The starting design is an antibody Fv set against a mostly helical face of its target, a putative pentatricopeptide protein from the IRL clade.

Target: MVMSYKVQFLSSNWIIIAKGFKLDHVSYRTLINELCKTGETRAALQVLRKIERILVKPNVLMYTTIIDSLCKDKLVIDAYDLYSEMIKKISPDVVTYNTLVHGFCIAGQLKEAIGFIDHTLLKT

Starting design: VH: EVQLVQSGPEVKKPGASIKVSCRASGYPFFLAPITWVRQAPGQGLEWMGWIYFYSGSTNSAQKFQGRVTMTTDTSTSTAYMEVRSLRSDDTAVYYCARLHRSRYSPDGFDYWGQGTLVTVSS VL: DIVMTQSPLSLPVTLGQPASISCRSSRGLVDSYGFTWLNWFQQRPGQSPRRLIHNVDNRVSGVPDRFSGSGSRTDFTLKISRVEAEDVGVYYCMQSLDDRLTFGQGTKVEIK

In silico complex, binder last:
């Protein structure tokens, strides 16, 4: 039943709303991961926004999964904007930084990648 | 908190040049260019150009090509816009801005400087 | 460059009444990802501009829902469902499809 609702709402561009069930971090992470795998990156972002409205704190993995999906979609500016939001709330990990650096490099933004490394990673 | 703080108002004579500064704080500009927009008194917004902070890549409106130079100083997080050979019709408020350019902006805020009034008079 | 044409250029309105502003671009503003790079800005007297809407109809966070955008390809509309006193100012459409950004002429909204 929960899987049926998940599949149906994914195809309708609506954020999944569980009927009377409380979703935990693992369920939200799984949903975000599946949305990103199917190329539904905007829907994954909408799930992230919903999590914050219901006072469930997104974790590093949720952010990094969407950041990676944006980079793979060639939307590096969007990926960096999401990273900028993330660091106001939680500390990134090495996977987050590697994902962004790789995204900058793929986009041909090598000087920006070097600047990011110097300013963010080497200033500590 | 992201802030763009511009240099103060200036009065210049025709033929002089002006260099307006835009100091960024709270946000390293790694993929967002600084955009310059001016507004003559009682007139609309006019895009002048943009500059990518680290690469130095620029583009400018055709009417300003040859008169406007945009630069950045990464060590001070400051962008500069210089207008040479000033005329009285260059009197305007000059804004710097970081305009969001993402498609799916979850927090895609624009940030605007306070504006710099440049008056060109004899 | 892409020309952005607004009408009307002056729009006196009665408080609580709707307002509608048109914008036409000299070419289509949709990109290969299906996004339409049409933006609406508001400039209140004495203030820096602020973005109200991007991608034709997406309100920026914190923008009241009385503001709505619509349109496609080259013809776009900004609507204010019920004008409030704080809505006085100049409204601009702007295209960001091209590297060389262009604004419409502006529409001055006043309370009559």
């Amino acid at each position: 039943m929960v899987m049926s609702y998940k599949v149906q709402f994914l195809s309708s561009n609506w954020i999944i709303i569980a009927k009377g069930f409380k979703l935990d971090h693992v369920s939200y992470r799984t949903l975000i991961n599946e949305l990103c795998k199917t190329g539904e990156t905007r829907a994954a972002l909408q799930v992230l926004r919903k999590i914050e409205r219901i006072l469930v704190k997104p974790n590093v993995l949720m952010y990094t999964t969407i950041i990676d999906s944006l980079c793979k979609d060639k939307l590096v500016i969007d990926a960096y904007d999401l990273y900028s939001e993330m660091i106001k709330k939680i500390s990134p990990d090495v996977v987050t930084y590697n994902t962004l650096v790789h995204g900058f490099c793929i986009a041909g933004q090598l000087k920006e990648a070097i600047g990011f490394i110097d300013h963010t990673l080497l200033k500590t | 908190e992201v802030q763009l703080v511009q240099s103060g108002p200036e009065v210049k004579k025709p033929g002089a040049s002006i260099k307006v500064s835009c100091r960024a704080s709270g946000y390293p500009f790694f993929l967002a260019p600084i955009t310059w927009v001016r507004q003559a008194p009682g007139q609309g917004l006019e895009w002048m150009g943009w500059i990518y902070f680290y690469s130095g890549s620029t583009n400018s409106a055709q009417k300003f090509q040859g008169r406007v130079t945009m630069t950045t100083d990464t060590s001070t997080s400051t962008a500069y816009m210089e207008v040479r050979s000033l005329r009285s019709d260059d009197t305007a408020v000059y804004y710097c801005a970081r305009l969001h350019r993402s498609r799916y902006s979850p927090d895609g805020f624009d940030y605007w400087g306070q504006g710099t009034l440049v008056t060109v008079s004899s | 460059d892409i020309v952005m044409t607004q009408s009307p250029l002056s729009l006196p309105v009665t408080l609580g009444q709707p307002a509608s502003i048109s914008c036409r671009s000299s070419r289509g503003l949709v990109d290969s990802y299906g996004f339409t790079w049409l933006n609406w800005f508001q400039q209140r007297p004495g203030q820096s501009p602020r973005r109200l809407i991007h991608n034709v109809d997406n309100r920026v966070s914190g923008v009241p829902d009385r503001f709505s955008g619509s349109g496609s390809r080259t013809d776009f509309t900004l609507k204010i469902s019920r004008v409030e006193a704080e809505d006085v100012g100049v409204y601009y459409c702007m295209q960001s499809l091209d590297d060389r950004l262009t604004f419409g002429q502006g529409t001055k909204v006043e309370i009559k």

Binder residues carry H: (heavy) or L: (light) and are numbered sequentially along each chain; target residues have no prefix. In CDR-H1, H:F30 and H:L31 rest around Y80. In CDR-H3, H:Y104 lies among R42, L45, L70 and L75, while its neighbours hydrogen-bond to the acidic D78 and D81.

All structures and changes in binding here are predictions, not measurements. Each mutant is built from and compared with the reference, the best design so far.

## Mutant 1

What does H:S102G do in CDR-H3?

Result: Predicted binding is about the same, and serine stays. Glycine gives up a hydrogen bond to D81 and packing against D78, while L:Y33 gains a backbone hydrogen bond with R42. The hydroxyl appears dispensable.

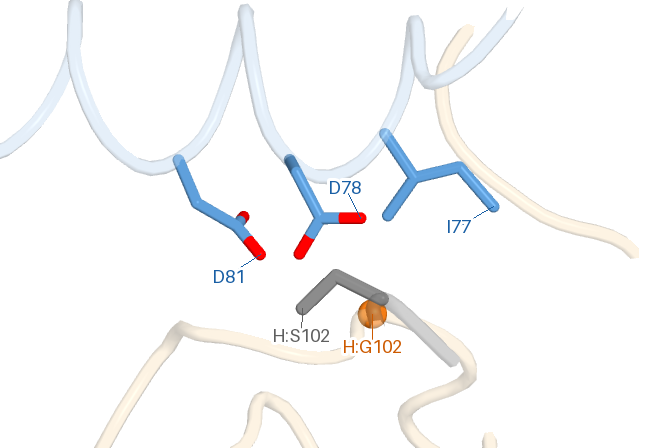
H:S102G beside I77, D78 and D81, with the old side chain gray, the new one orange and target residues blue. Each close-up shows one of several predicted models, with close polar atoms joined by dashes; the text follows the consensus of the predictions, so the two can differ.

## Mutant 2

What about a ring there, H:S102H?

Result: The model finds binding less likely. It cannot place the mutant confidently, but since glycine is tolerated, histidine may be too bulky beside D78 and D81.

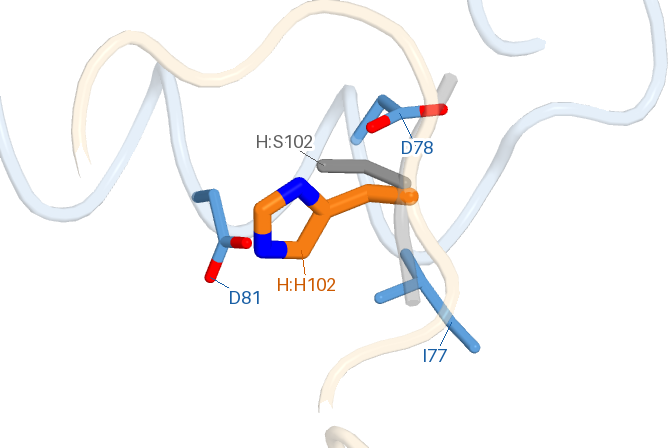
H:S102H beside I77, D78 and D81.

## Mutant 3

How does H:L31Q fare in CDR-H1?

Result: This mutant is less likely to bind, by the model. Leucine touches Y80, F104 and E112; glutamine yields no reliable structure. A polar amide probably suits this partly aromatic patch poorly.

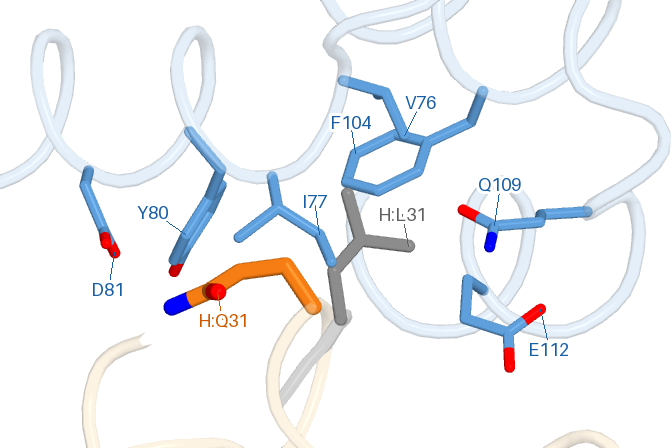
H:L31Q with target residues including Y80, F104 and E112.

## Mutant 4

What follows from L:Y33H in CDR-L1?

Result: Binding is predicted to be more likely, and this becomes the reference. The smaller ring still rests on L75, in a target loop, but here lacks tyrosine's hydrogen bond to the D73 backbone. These contacts do not explain the gain.

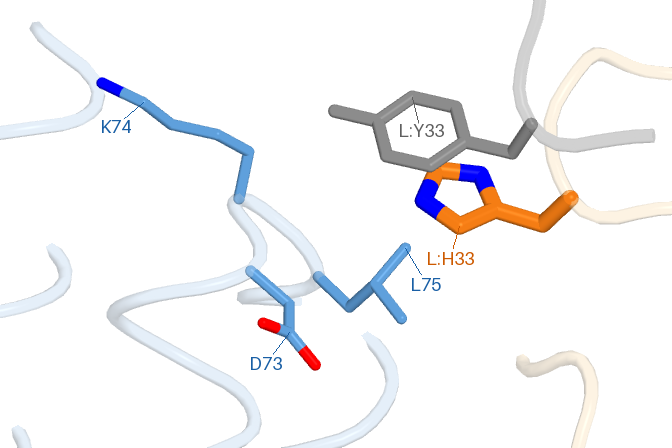
L:Y33H near D73, K74 and L75.

## Mutant 5

What happens with H:P28D+H:I34L+H:S105F?

Result: The model rates binding more likely, and all three edits carry forward. In CDR-H3, H:F105 trades serine's hydrogen bond to D81 for packing against L45, D78, D81 and L82, plausibly burying the leucines. H:D28 hydrogen-bonds to Y80, which proline only grazes, and H:L31 gains a backbone hydrogen bond with E112. Neither residue at H:34 steadily touches the target. No single edit can take the credit.

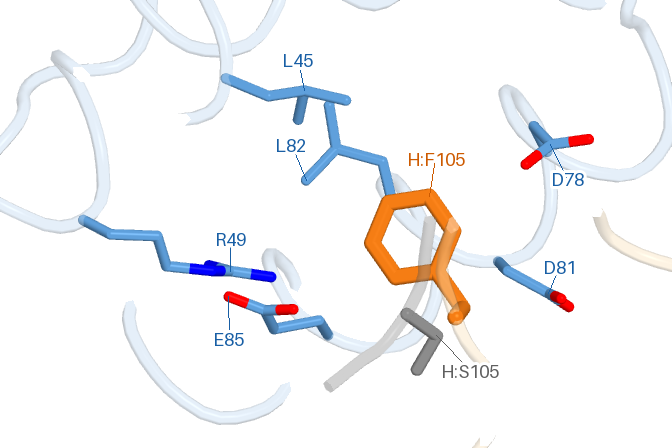
H:S105F with target residues including L45, D81 and L82.

## Mutant 6

How does H:F30W+H:R103I compare?

Result: By the model, it is less likely to bind. Tryptophan lacks phenylalanine's contact with Y80, and H:L31 loses V76, Q109 and its bond to E112. Isoleucine preserves arginine's L75 contact and backbone bond to D78. The larger ring may disturb CDR-H1, though neither edit is isolated.

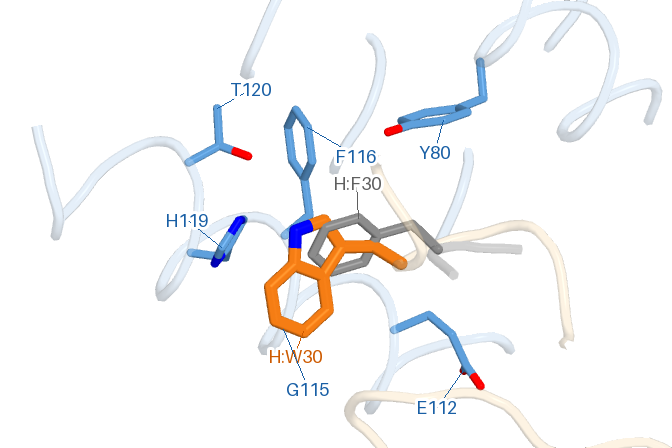
H:F30W with target residues including Y80, F116 and H119.

## Mutant 7

What does adding a hydroxyl through H:F105Y do?

Result: Modelled binding becomes less likely. Tyrosine keeps D81 but loses L45, D78 and L82, and the hold on E112 loosens elsewhere. A hydroxyl is probably costly to bury against leucines.

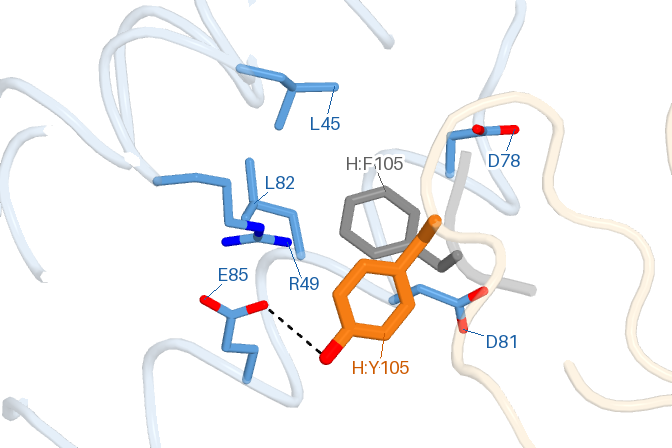
H:F105Y with target residues including L45, D81 and L82.

## Mutant 8

And H:R101V, in the same loop?

Result: The mutant is predicted less likely to bind. Arginine lies against I77, which valine scarcely reaches, suggesting that length matters. H:L31 and L:H33 also lose contacts, although H:Y27 gains a hydrogen bond to D81.

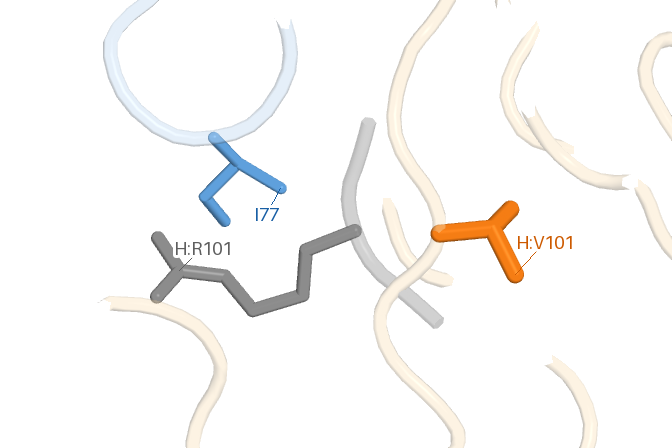
H:R101V next to I77.

## Mutant 9

What comes of L:W37L in CDR-L1?

Result: It is more likely to bind, by the model, and becomes the reference. Neither side chain steadily touches the target. H:F109 gains contact with K88 while H:F30 and H:L31 lose some of theirs, so the benefit is unexplained and may be indirect.

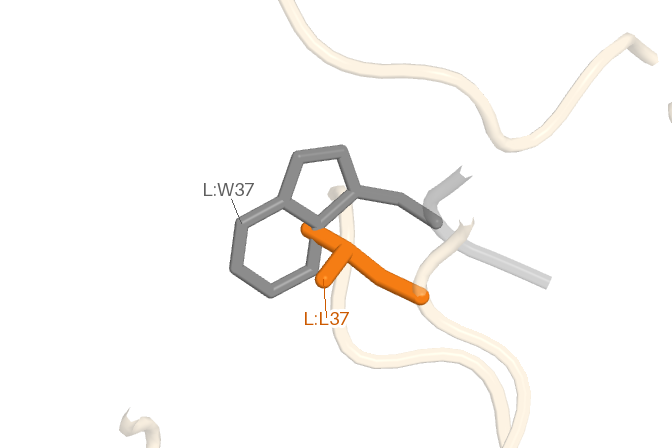
L:W37L, with no target residue close enough to draw.

## Mutant 10

How does H:R103N play out in CDR-H3?

Result: The computed likelihood of binding falls. The backbone hydrogen bond to D78 survives, and H:Y104 and H:F105 gain contacts, but the loop lets go of I77 and K88. Arginine may help position its neighbours.

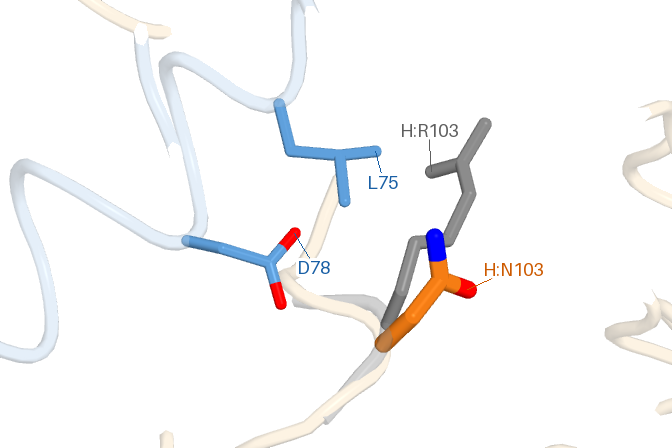
H:R103N beside L75 and D78.

## Mutant 11

What does removing a hydroxyl through H:Y54F do in CDR-H2?

Result: Predicted binding hardly changes, and the reference stands. Tyrosine touches G115 and H119, phenylalanine only H119. The salt bridge from H:R98 to D81 also disappears, without evident net cost.

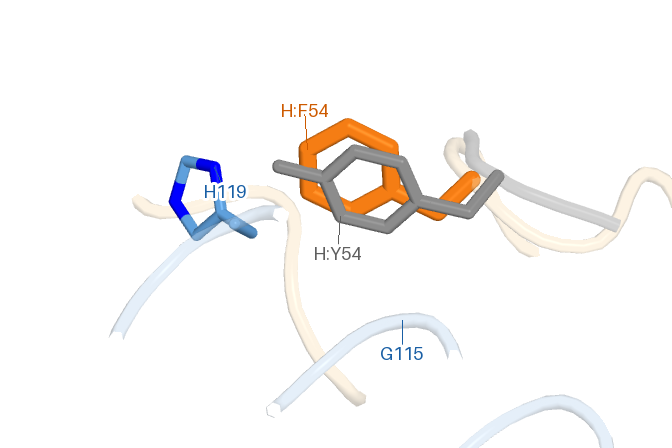
H:Y54F near G115 and H119.

## Mutant 12

What about the smaller H:Y54T?

Result: The model finds binding about as likely, so tyrosine stays. Threonine still reaches G115 and H119, while H:Y52 and H:S57 gain hydrogen bonds to Q109 and E112 respectively. A ring seems optional here.

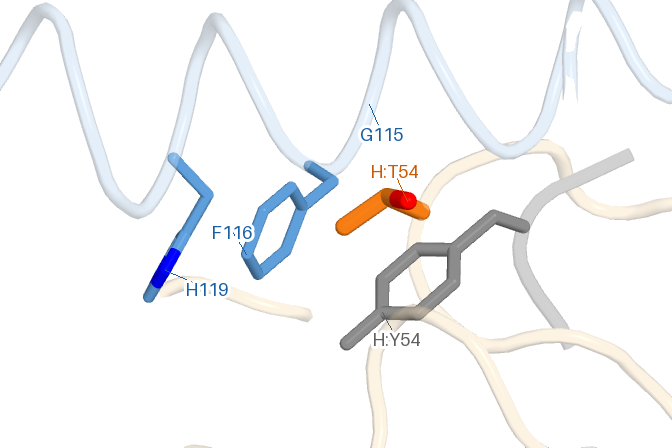
H:Y54T near G115, F116 and H119.

## Mutant 13

Where does H:D28Q+H:R103K+H:Y104E lead?

Result: Binding is far less likely, by the model. No dependable structure emerges. H:Y104E is a plausible culprit, replacing a ring among L45, L70 and L75 with a negative charge near D78, but the other edits may contribute.

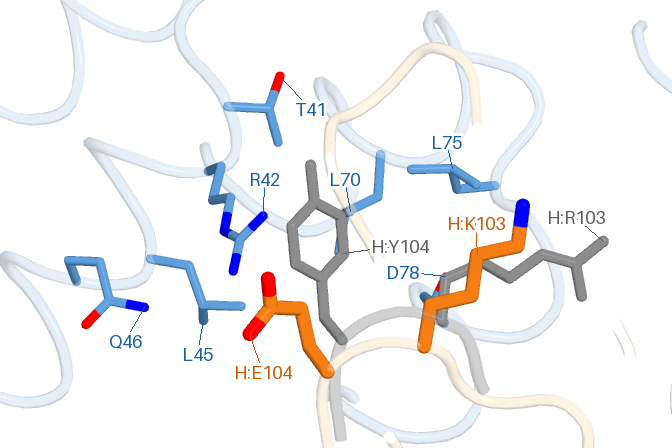
H:R103K+H:Y104E with target residues including L45, L70, L75 and D78.

## Mutant 14

What effect does L:H33K have?

Result: The model judges it less likely to bind. Lysine forms a salt bridge with D73 but gives up histidine's contact with L75 and the D73 backbone bond it makes in this reference. Both tyrosine and histidine cover L75, which may matter more than pairing charges.

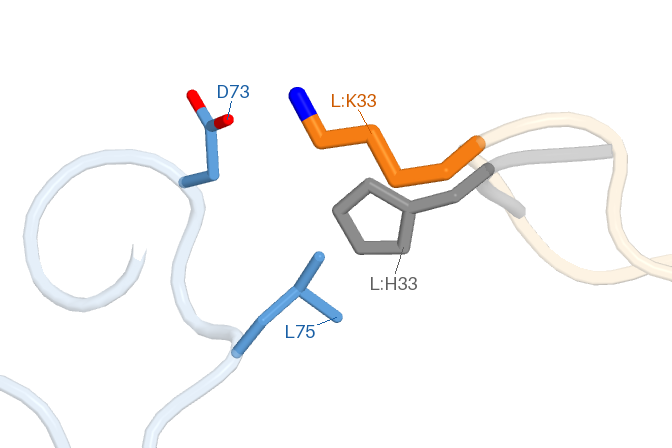
L:H33K beside D73 and L75.

## Mutant 15

How does H:Y54I+L:L101Y fare?

Result: Predicted binding is essentially unchanged, and neither edit is kept. Isoleucine meets G115 and H119 as tyrosine does, while L:101 in CDR-L3 has no lasting target contact before or after.

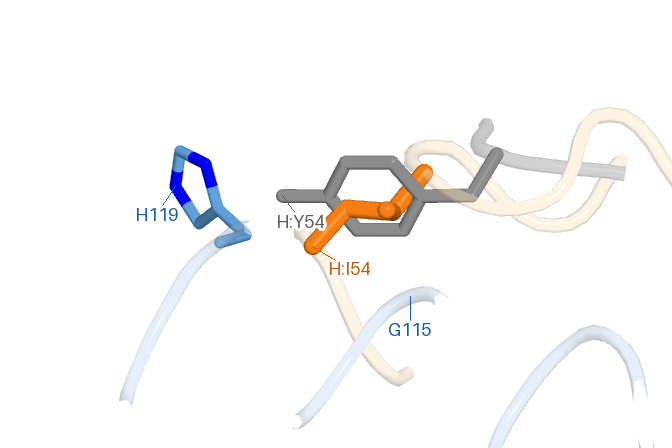
H:Y54I near G115 and H119.

## Mutant 16

What does H:H100S+H:F109Q do in CDR-H3?

Result: By the model, binding is more likely, and this becomes the reference. H:100 has no steady target contact either way, and glutamine drops phenylalanine's contact with K88. Elsewhere H:R101 leaves I77, but H:F30 regains H119, H:L31 recovers its backbone bond with E112, and H:S102 hydrogen-bonds to D78. The pair may help the loops settle; their separate effects are unknown.

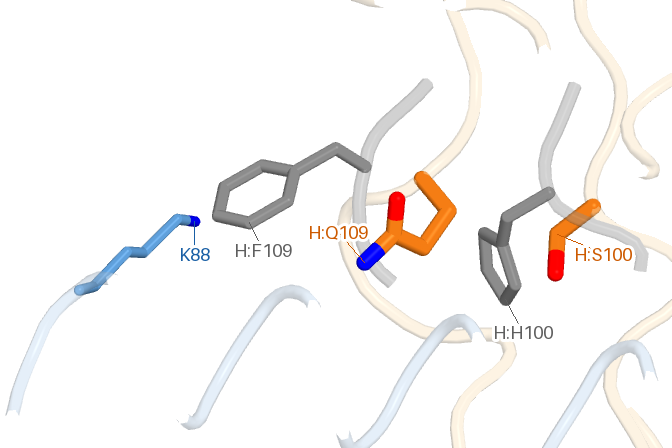
H:H100S+H:F109Q with the target's K88.

## Mutant 17

What happens with H:F30W+H:Y54T?

Result: Binding is predicted to be less likely. Tryptophan keeps H119 and makes a backbone hydrogen bond with Y80, but no longer packs against Y80, G115 or F116. H:L31 loses V76, I77 and its E112 bond. Threonine rests on G115 and H119, whereas tyrosine only brushes E112 and H119. Since H:Y54T alone is neutral in an earlier reference, tryptophan is the likelier cause.

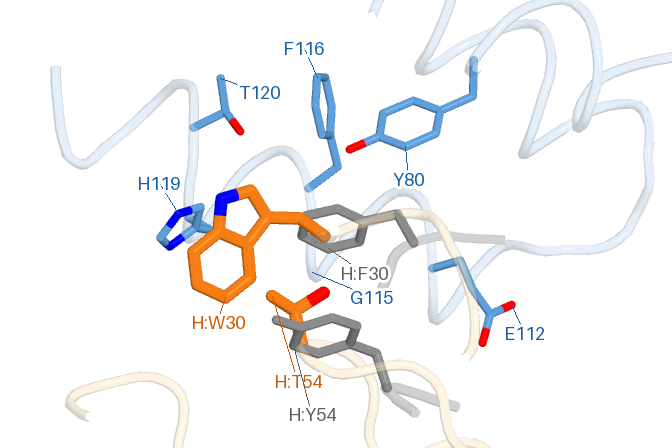
H:F30W+H:Y54T with target residues including Y80, G115, F116 and H119.

## What the target wants

The best design is mutant 16, far more likely to bind than the start, by the model. It carries H:P28D+H:I34L+H:H100S+H:S105F+H:F109Q+L:Y33H+L:W37L, and its interface is confidently predicted.

Final design: VH: EVQLVQSGPEVKKPGASIKVSCRASGYDFFLAPLTWVRQAPGQGLEWMGWIYFYSGSTNSAQKFQGRVTMTTDTSTSTAYMEVRSLRSDDTAVYYCARLSRSRYFPDGQDYWGQGTLVTVSS VL: DIVMTQSPLSLPVTLGQPASISCRSSRGLVDSHGFTLLNWFQQRPGQSPRRLIHNVDNRVSGVPDRFSGSGSRTDFTLKISRVEAEDVGVYYCMQSLDDRLTFGQGTKVEIK

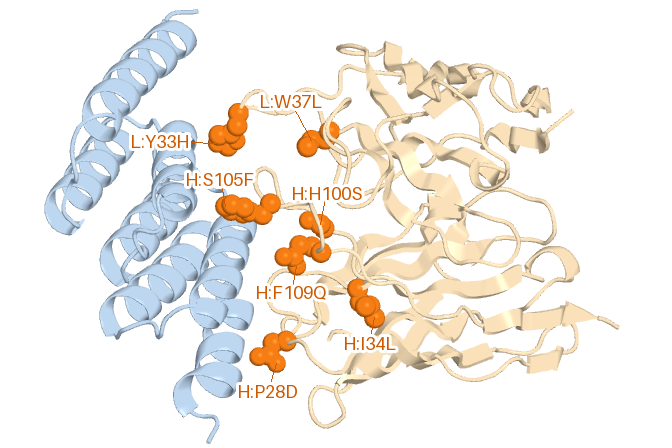
The final complex, with the target pale blue, the binder pale orange and side chains that differ from the start as orange spheres.

The predictions favor two largely hydrophobic anchors. In CDR-H1, H:F30 covers Y80, G115, F116 and H119, while H:L31 meets V76, I77 and F104. In CDR-H3, the aromatic H:Y104 and H:F105 cover L45, L70, L75 and L82. Around these, they favor a small residue at H:102 beside D78 and D81, arginines at H:101 and H:103, and histidine at L:33 against L75. H:54 accepts varied side chains, and positions without steady target contact, such as L:37, can still matter.

They disfavor glutamine at H:31, histidine at H:102, tyrosine at H:105 and lysine at L:33. Tryptophan at H:30 and an acid at H:104 also look worth avoiding, though that evidence comes only from combined edits.